# Fitting a nanobody to an ABM domain

How can a binder cover a greasy patch while satisfying the polar groups around it? On this ABM domain-containing protein from Gammaproteobacteria, the site spans helices and loops where aromatic and small aliphatic side chains lie among amides and acids.

Target sequence: MSNKAVTHIGTLYAKPEHVDNLIQSFEGLKQAAGYISHECFRDLEDSNKLTLVEQWESKRDHENFVNAFSEEVMEQWLGMLSQEGEDSYYEKL

Starting nanobody: QVQLQESGGGLVQAGGSLRLSCAASGNIESVIFTGWYRQAPGKEREFVAGILFGVVLLYADSVKGRFTISRDNAKNTVYLQMNSLKPEDTAVYYCAVYRFSSKRTNTQKDYWGQGTQVTVSS

The predicted pose of the binder on its target:
Amino acid sequence: MSNKAVTHIGTLYAKPEHVDNLIQSFEGLKQAAGYISHECFRDLEDSNKLTLVEQWESKRDHENFVNAFSEEVMEQWLGMLSQEGEDSYYEKL
Amino acid sequence: QVQLQESGGGLVQAGGSLRLSCAASGNIESVIFTGWYRQAPGKEREFVAGILFGVVLLYADSVKGRFTISRDNAKNTVYLQMNSLKPEDTAVYYCAVYRFSSKRTNTQKDYWGQGTQVTVSS
């Protein structure tokens, strides 16, 4: 069960000056082991609010991707955000 | 295994320019970050600039507007153009690469070059 495919959905709030760079950063998902696909959605009420929907071969693969970054790289990426977002894993029905 | 070779360091007058190169070879698939770090004598190593996911350019505040990072995919080489150099930029500059494996990994899947000396005279 731990290796079954999952959907990861996250909400990200970008600083206005960084929103385009944040969107571009999602291309990096394609390099991860276990990556299947992703879609990025811009909120119609807040153009700096993004929802990222990702398909992964397993929850472990997504966790490995997130854990591969150094603290320095993660700090720079997080610096593009204006506030904390939310994320969860789902089973596709 | 990834091998990294830095080049382009040297002695330059304040206000001058240098371009550093980092040529990568070996198992470079799944590289997620390539960056430049520097370490001055008696100081901790610090981040300078990087390319995240091949597209996002990142800079330390101390170098924004003066340094530009870029990549030549055909040569597997990352460049750091350093303009308006100051004596405070004097350091050994290191290229680093982080890549994924098929198993959970941490920052210990990083690879480092041997460094290139940059000396900026007043």

Structures and binding outcomes all come from computer prediction, with nothing measured at the bench. Numbering is sequential along each chain, rather than by an antibody scheme. Every change is in the binder and is judged against the parent sequence, the best design so far.

## The CDR3 edge and the aromatic contacts

Trial 1. What does Arg104Leu do in CDR3?

Prediction: Affinity is expected to stay about the same. Arginine has no consistent target contact, and leucine only grazes the target's Asn64 as the pose shifts. The parent sequence stays.

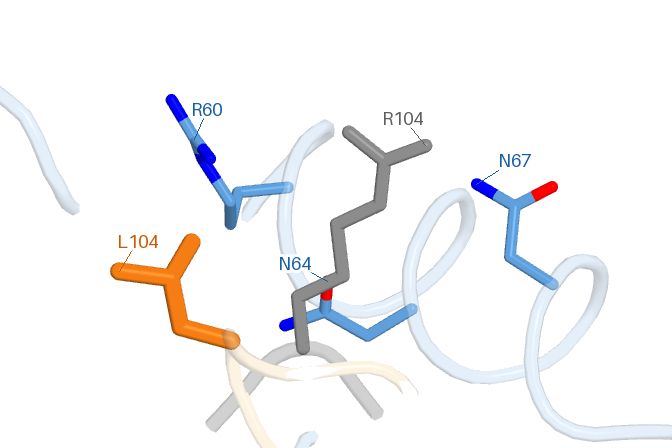
Arg104Leu near the target's Arg60, Asn64 and Asn67, with the old side chain gray, the new one orange and target residues blue. These views use one predicted model apiece and draw its polar contacts as dashes; the text counts only contacts that most of the models share.

Trial 2. How does Phe53Tyr fare in CDR2?

Prediction: It is computed to be unfavorable and is dropped. Phenylalanine nestles against the target's Ser25, Gly28, Phe65 and Phe69, whereas the tyrosine variant cannot be placed reliably. The added hydroxyl may lack room or a hydrogen-bond partner.

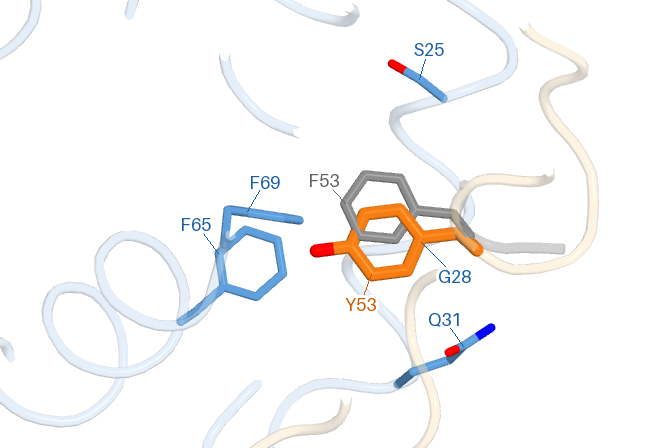
Phe53Tyr with the target's Ser25, Gly28, Phe65 and Phe69.

Trial 3. What follows from Tyr98Pro in CDR3?

Prediction: The variant is predicted to bind more weakly and is discarded. Tyrosine rests on the target's Val73; with proline, the binding arrangement becomes uncertain. Proline removes the aromatic ring and a backbone NH, possibly distorting the loop's base.

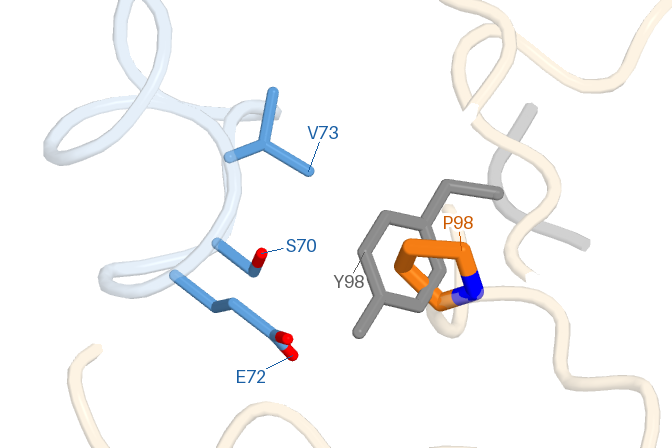
Tyr98Pro with the target's Ser70, Glu72 and Val73.

Trial 4. What about Phe33Asp/Leu52Phe/Phe100Pro, across all three CDRs?

Prediction: The set is computed to be neutral and is not kept. Position 33 goes from covering the target's Val73 to brushing it and Phe69. Position 52 keeps Val73 but trades Trp77 for Gln76, and position 100 loses Phe65 and Ala68. As the pose shifts, the binder's Phe53 leaves the target's Gly28 and gains Val73 and Trp77, perhaps offsetting the losses.

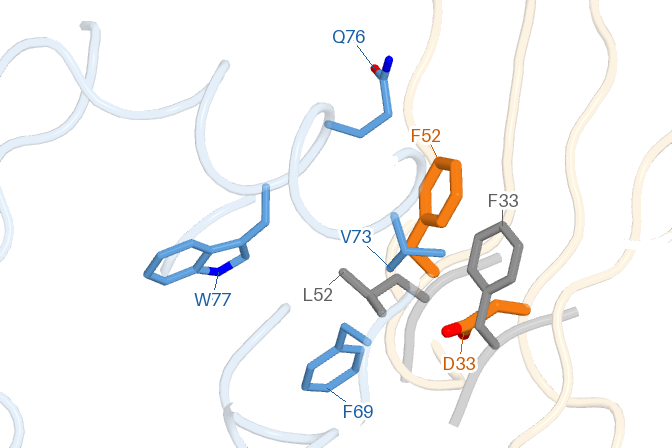
Leu52Phe and Phe33Asp with the target's Phe69, Val73, Gln76 and Trp77.

## Around the target's glutamines

Trial 5. Does Val31Asn in CDR1 matter?

Prediction: It is expected to enhance affinity and joins the parent sequence. Both side chains merely skim the target's Gln31, so contacts do not explain the gain. A polar group may simply suit this edge better.

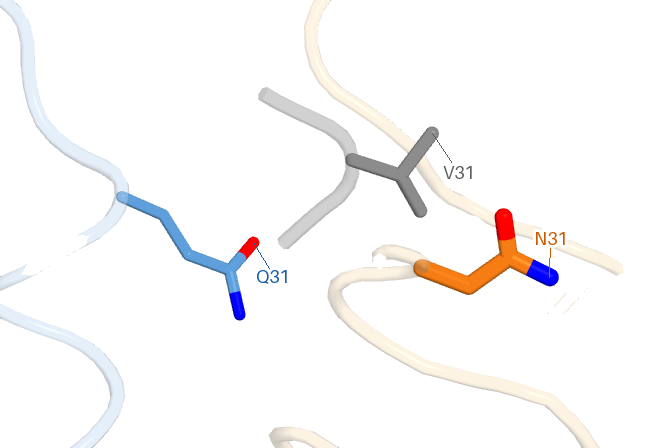
Val31Asn beside the target's Gln31.

Trial 6. How does Val55Ile/Leu58His/Phe100Tyr compare, in CDR2 and CDR3?

Prediction: It is expected to hurt greatly and is rejected. In the parent sequence, Val55 meets the target's Gln24, Leu58 meets Gln76, and Phe100 lies against Gln31, Phe65 and Ala68. The variant yields no dependable complex. Added bulk or polarity could be responsible, but no single change is isolated.

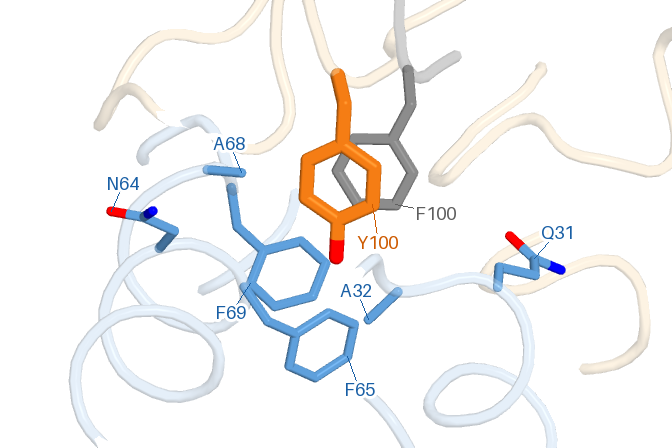
Phe100Tyr with the target's Gln31, Phe65, Ala68 and Phe69.

Trial 7. What happens with Asn31Val/Leu57Thr/Lys103Arg, one change per CDR?

Prediction: The combination is expected to reduce affinity and is set aside. The original residues lightly touch the target's Gln31, Asn21 and Ala33, respectively, and the variant's placement is unresolved. Undoing the change from trial 5 plausibly contributes.

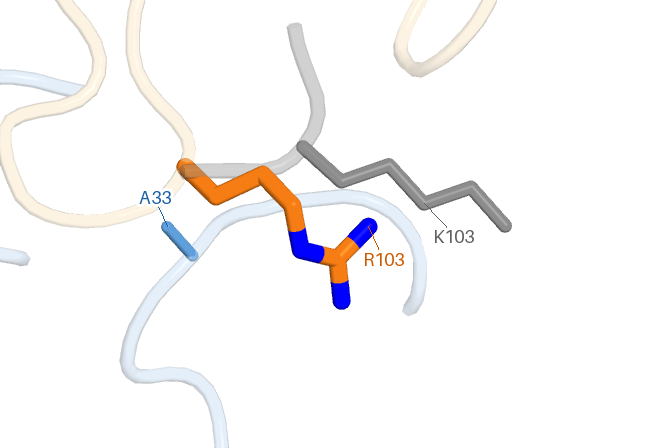
Lys103Arg beside the target's Ala33.

## Side chains along the rim

Trial 8. What is the effect of Val55Arg/Tyr98His/Gln108Arg in CDR2 and CDR3?

Prediction: This design is predicted to bind far more tightly and becomes the parent sequence. Where valine just leaned on the target's Gln24, Arg55 hydrogen-bonds to it and reaches Glu27. His98 touches the target's Val73 more lightly than tyrosine did. Gln108 lay against the target's Phe69 and Ser70, bonding to the Ser70 backbone; Arg108 also covers Ala68 and bonds to that backbone instead. The binder's Glu29 gains a backbone hydrogen bond to the target's Gln31.

Arginine's reach and positive charge plausibly suit a rim of acids and carbonyls, although the three changes share the credit.

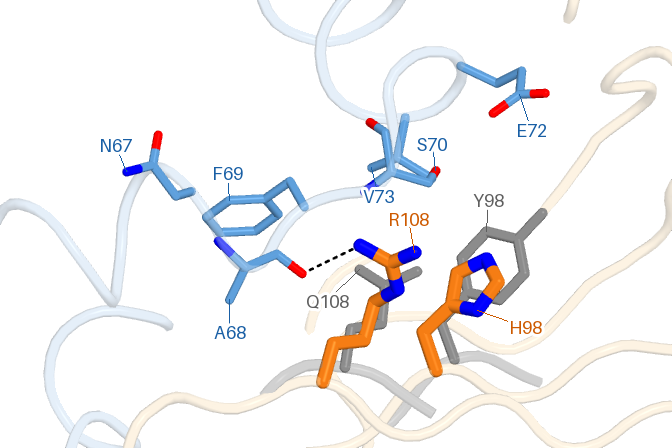
Gln108Arg and Tyr98His with the target's Ala68, Phe69, Ser70 and Val73.

Trial 9. Does Ile28Leu in CDR1 make a difference?

Prediction: Computed affinity is essentially unchanged, so isoleucine stays. Neither isomer engages the target persistently. The binder's Glu29 loses its backbone hydrogen bond, suggesting that this bond contributes little.

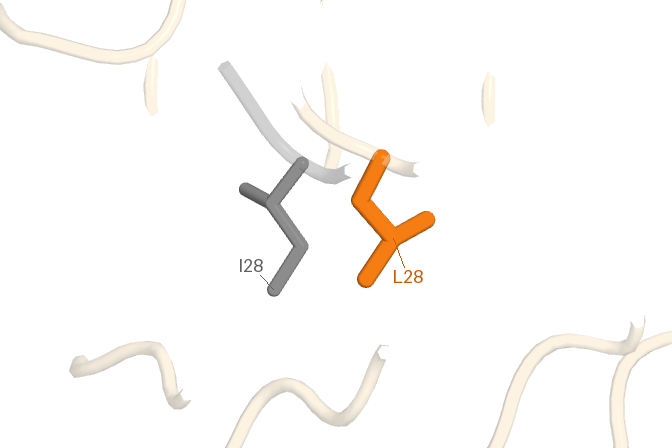
Ile28Leu, with no target residue near enough to draw.

Trial 10. How does Asn31Thr/Lys103Arg/Arg104Thr fare in CDR1 and CDR3?

Prediction: It is computed to be unfavorable and is not adopted. Before and after, position 31 grazes the target's Gln31, while 103 and 104 graze Ala33. The binder's Glu29 bond disappears, but that was tolerated in trial 9, so contacts leave this decline unexplained.

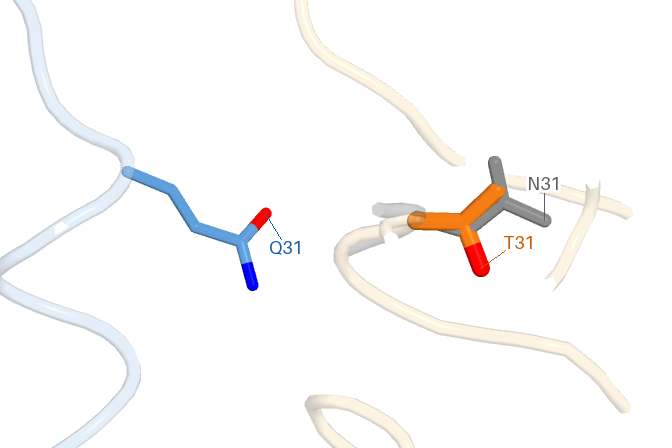
Asn31Thr beside the target's Gln31.

## The target's Phe65 and Phe69 and their neighbors

Trial 11. What does Ser30Gln/Phe53Ala/Phe100Ile do across the three CDRs?

Prediction: It is expected to reduce affinity sharply and is dropped. Position 30 still brushes the target's Gln31, and Ile100 keeps Phe65 and Ala68 but loses Gln31. Phe53 filled the space by the target's Gly28, Gln31, Phe65 and Phe69; alanine makes only glancing contacts and reaches neither ring. The binder's Arg108 also loses its backbone bond to the target's Ala68. Lost aromatic packing is a likely cause.

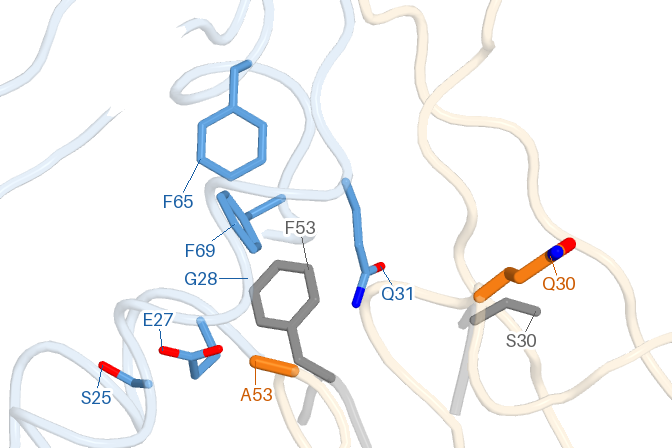
Phe53Ala and Ser30Gln with the target's Gly28, Gln31, Phe65 and Phe69.

Trial 12. And Phe53Leu/Tyr59Phe/Arg104Lys, in CDR2 and CDR3?

Prediction: The variant is predicted to bind much more weakly and is discarded. Leu53 retains the target's Gly28 and Phe69 but loses Gln31 and Phe65. Positions 59 and 104 keep their faint contacts with the target's Gln76 and Ala33. Alongside trials 2 and 11, this suggests that position 53 needs a flat, nonpolar ring.

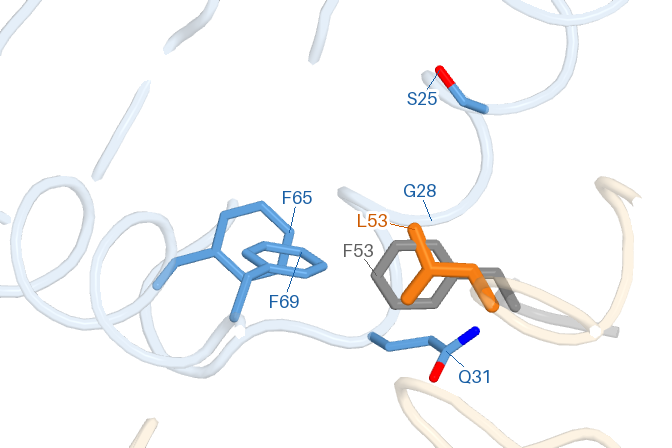
Phe53Leu with the target's Gly28, Gln31, Phe65 and Phe69.

Trial 13. What comes of Tyr59Leu/Thr105Ile/Arg108Asn in CDR2 and CDR3?

Prediction: It is expected to hurt, and the parent sequence stands. Position 59 loses its light touch on the target's Gln76, while 105 still skims Ala33. Asn108 preserves the bond to the target's Ala68 backbone but lets go of Phe69 and Ser70, and the binder's Phe53 loses Phe65. Arginine's length may therefore matter beyond its hydrogen bond.

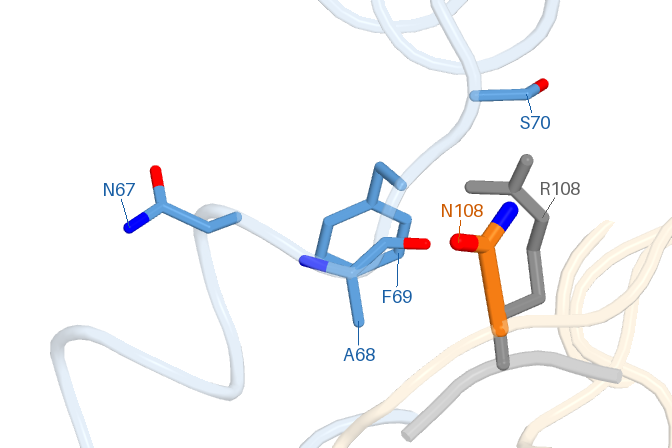
Arg108Asn with the target's Ala68, Phe69 and Ser70.

## The flanks of CDR1 and the CDR2 strand

Trial 14. How does Asn31Thr/Phe33Asp/Lys103Arg compare, in CDR1 and CDR3?

Prediction: It is computed to be favorable and is carried forward. Aspartate, like phenylalanine, sits against the target's Val73, and positions 31 and 103 still graze Gln31 and Ala33. The binder's Glu29 bond is lost, and contacts offer no reason for the gain. Relative to trial 10, this design has Asp33 and keeps Arg104, so either could account for the different outcome.

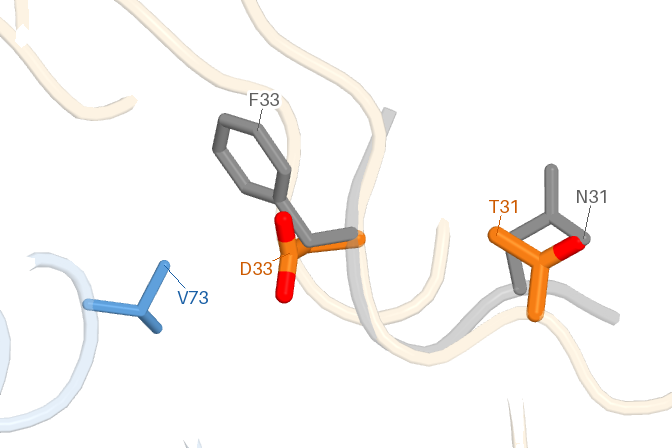
Phe33Asp and Asn31Thr, with the target's Val73.

Trial 15. What about Ile28Leu/Arg99Met/Ser101Arg in CDR1 and CDR3?

Prediction: Little change in affinity is expected, and the set is not kept. None of these positions holds a lasting target contact before or after, although the binder's Val56 picks up the target's Met80.

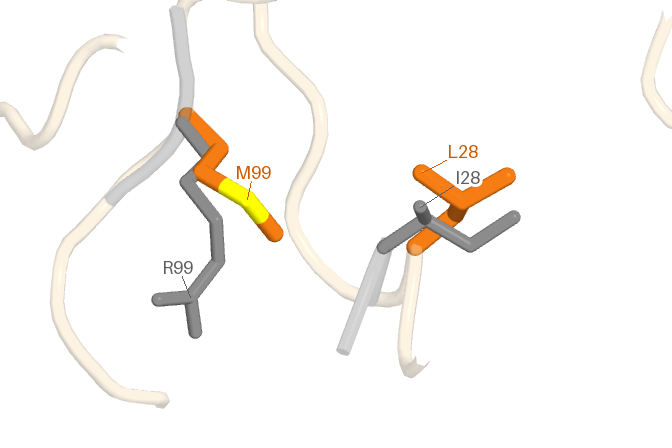
Ile28Leu and Arg99Met, with no target residue close enough to show.

Trial 16. What does Leu58Asn do in CDR2?

Prediction: It is computed to be strongly unfavorable and is rejected. Leucine lies against the target's Gln76, while the asparagine variant has no trustworthy placement. Leucine probably covers glutamine's methylene groups in a way that a short amide cannot.

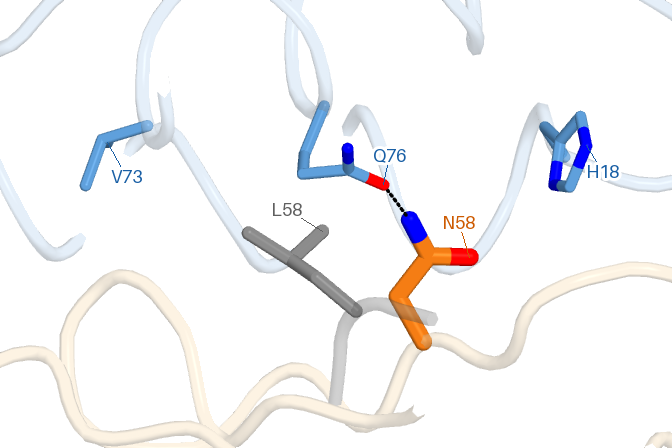
Leu58Asn with the target's His18, Val73 and Gln76.

## What the target wants

The best design comes from trial 14 and carries Val31Thr/Phe33Asp/Val55Arg/Tyr98His/Lys103Arg/Gln108Arg. It is predicted to bind far more tightly than the start, with a confidently modelled interface.

Final nanobody: QVQLQESGGGLVQAGGSLRLSCAASGNIESTIDTGWYRQAPGKEREFVAGILFGRVLLYADSVKGRFTISRDNAKNTVYLQMNSLKPEDTAVYYCAVHRFSSRRTNTRKDYWGQGTQVTVSS

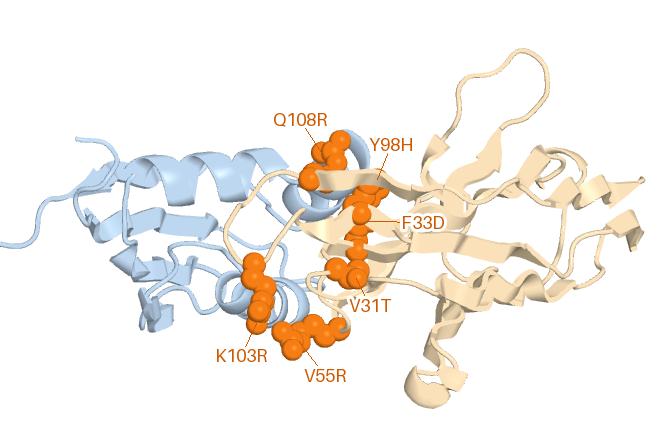
The final complex, with the target pale blue, the binder pale orange and side chains that differ from the start as orange spheres.

The predictions favor a nonpolar center: binder Phe53 against the target's Gly28, Phe65 and Phe69, and Leu58 against Gln76. The binder's Ile32, Leu52 and Phe100 add cover over the target's Phe65, Ala68, Phe69 and Val73, though Phe100 is less clearly required. Framework Tyr37 and Phe47 meet the target's Glu72.

At the rim, they favor long, positive side chains, supported only by combined changes: Arg55 by the target's Glu27, and Arg108 bonding to the Ala68 and Phe69 backbone. The binder's Asn106, never varied, bonds to the backbone of the target's Ala33 and Asp61. A small polar residue appears to suit binder position 31.

The predictions argue against tyrosine at 53, asparagine at 58 and proline at 98, and, less directly, against smaller side chains at 53 or 108.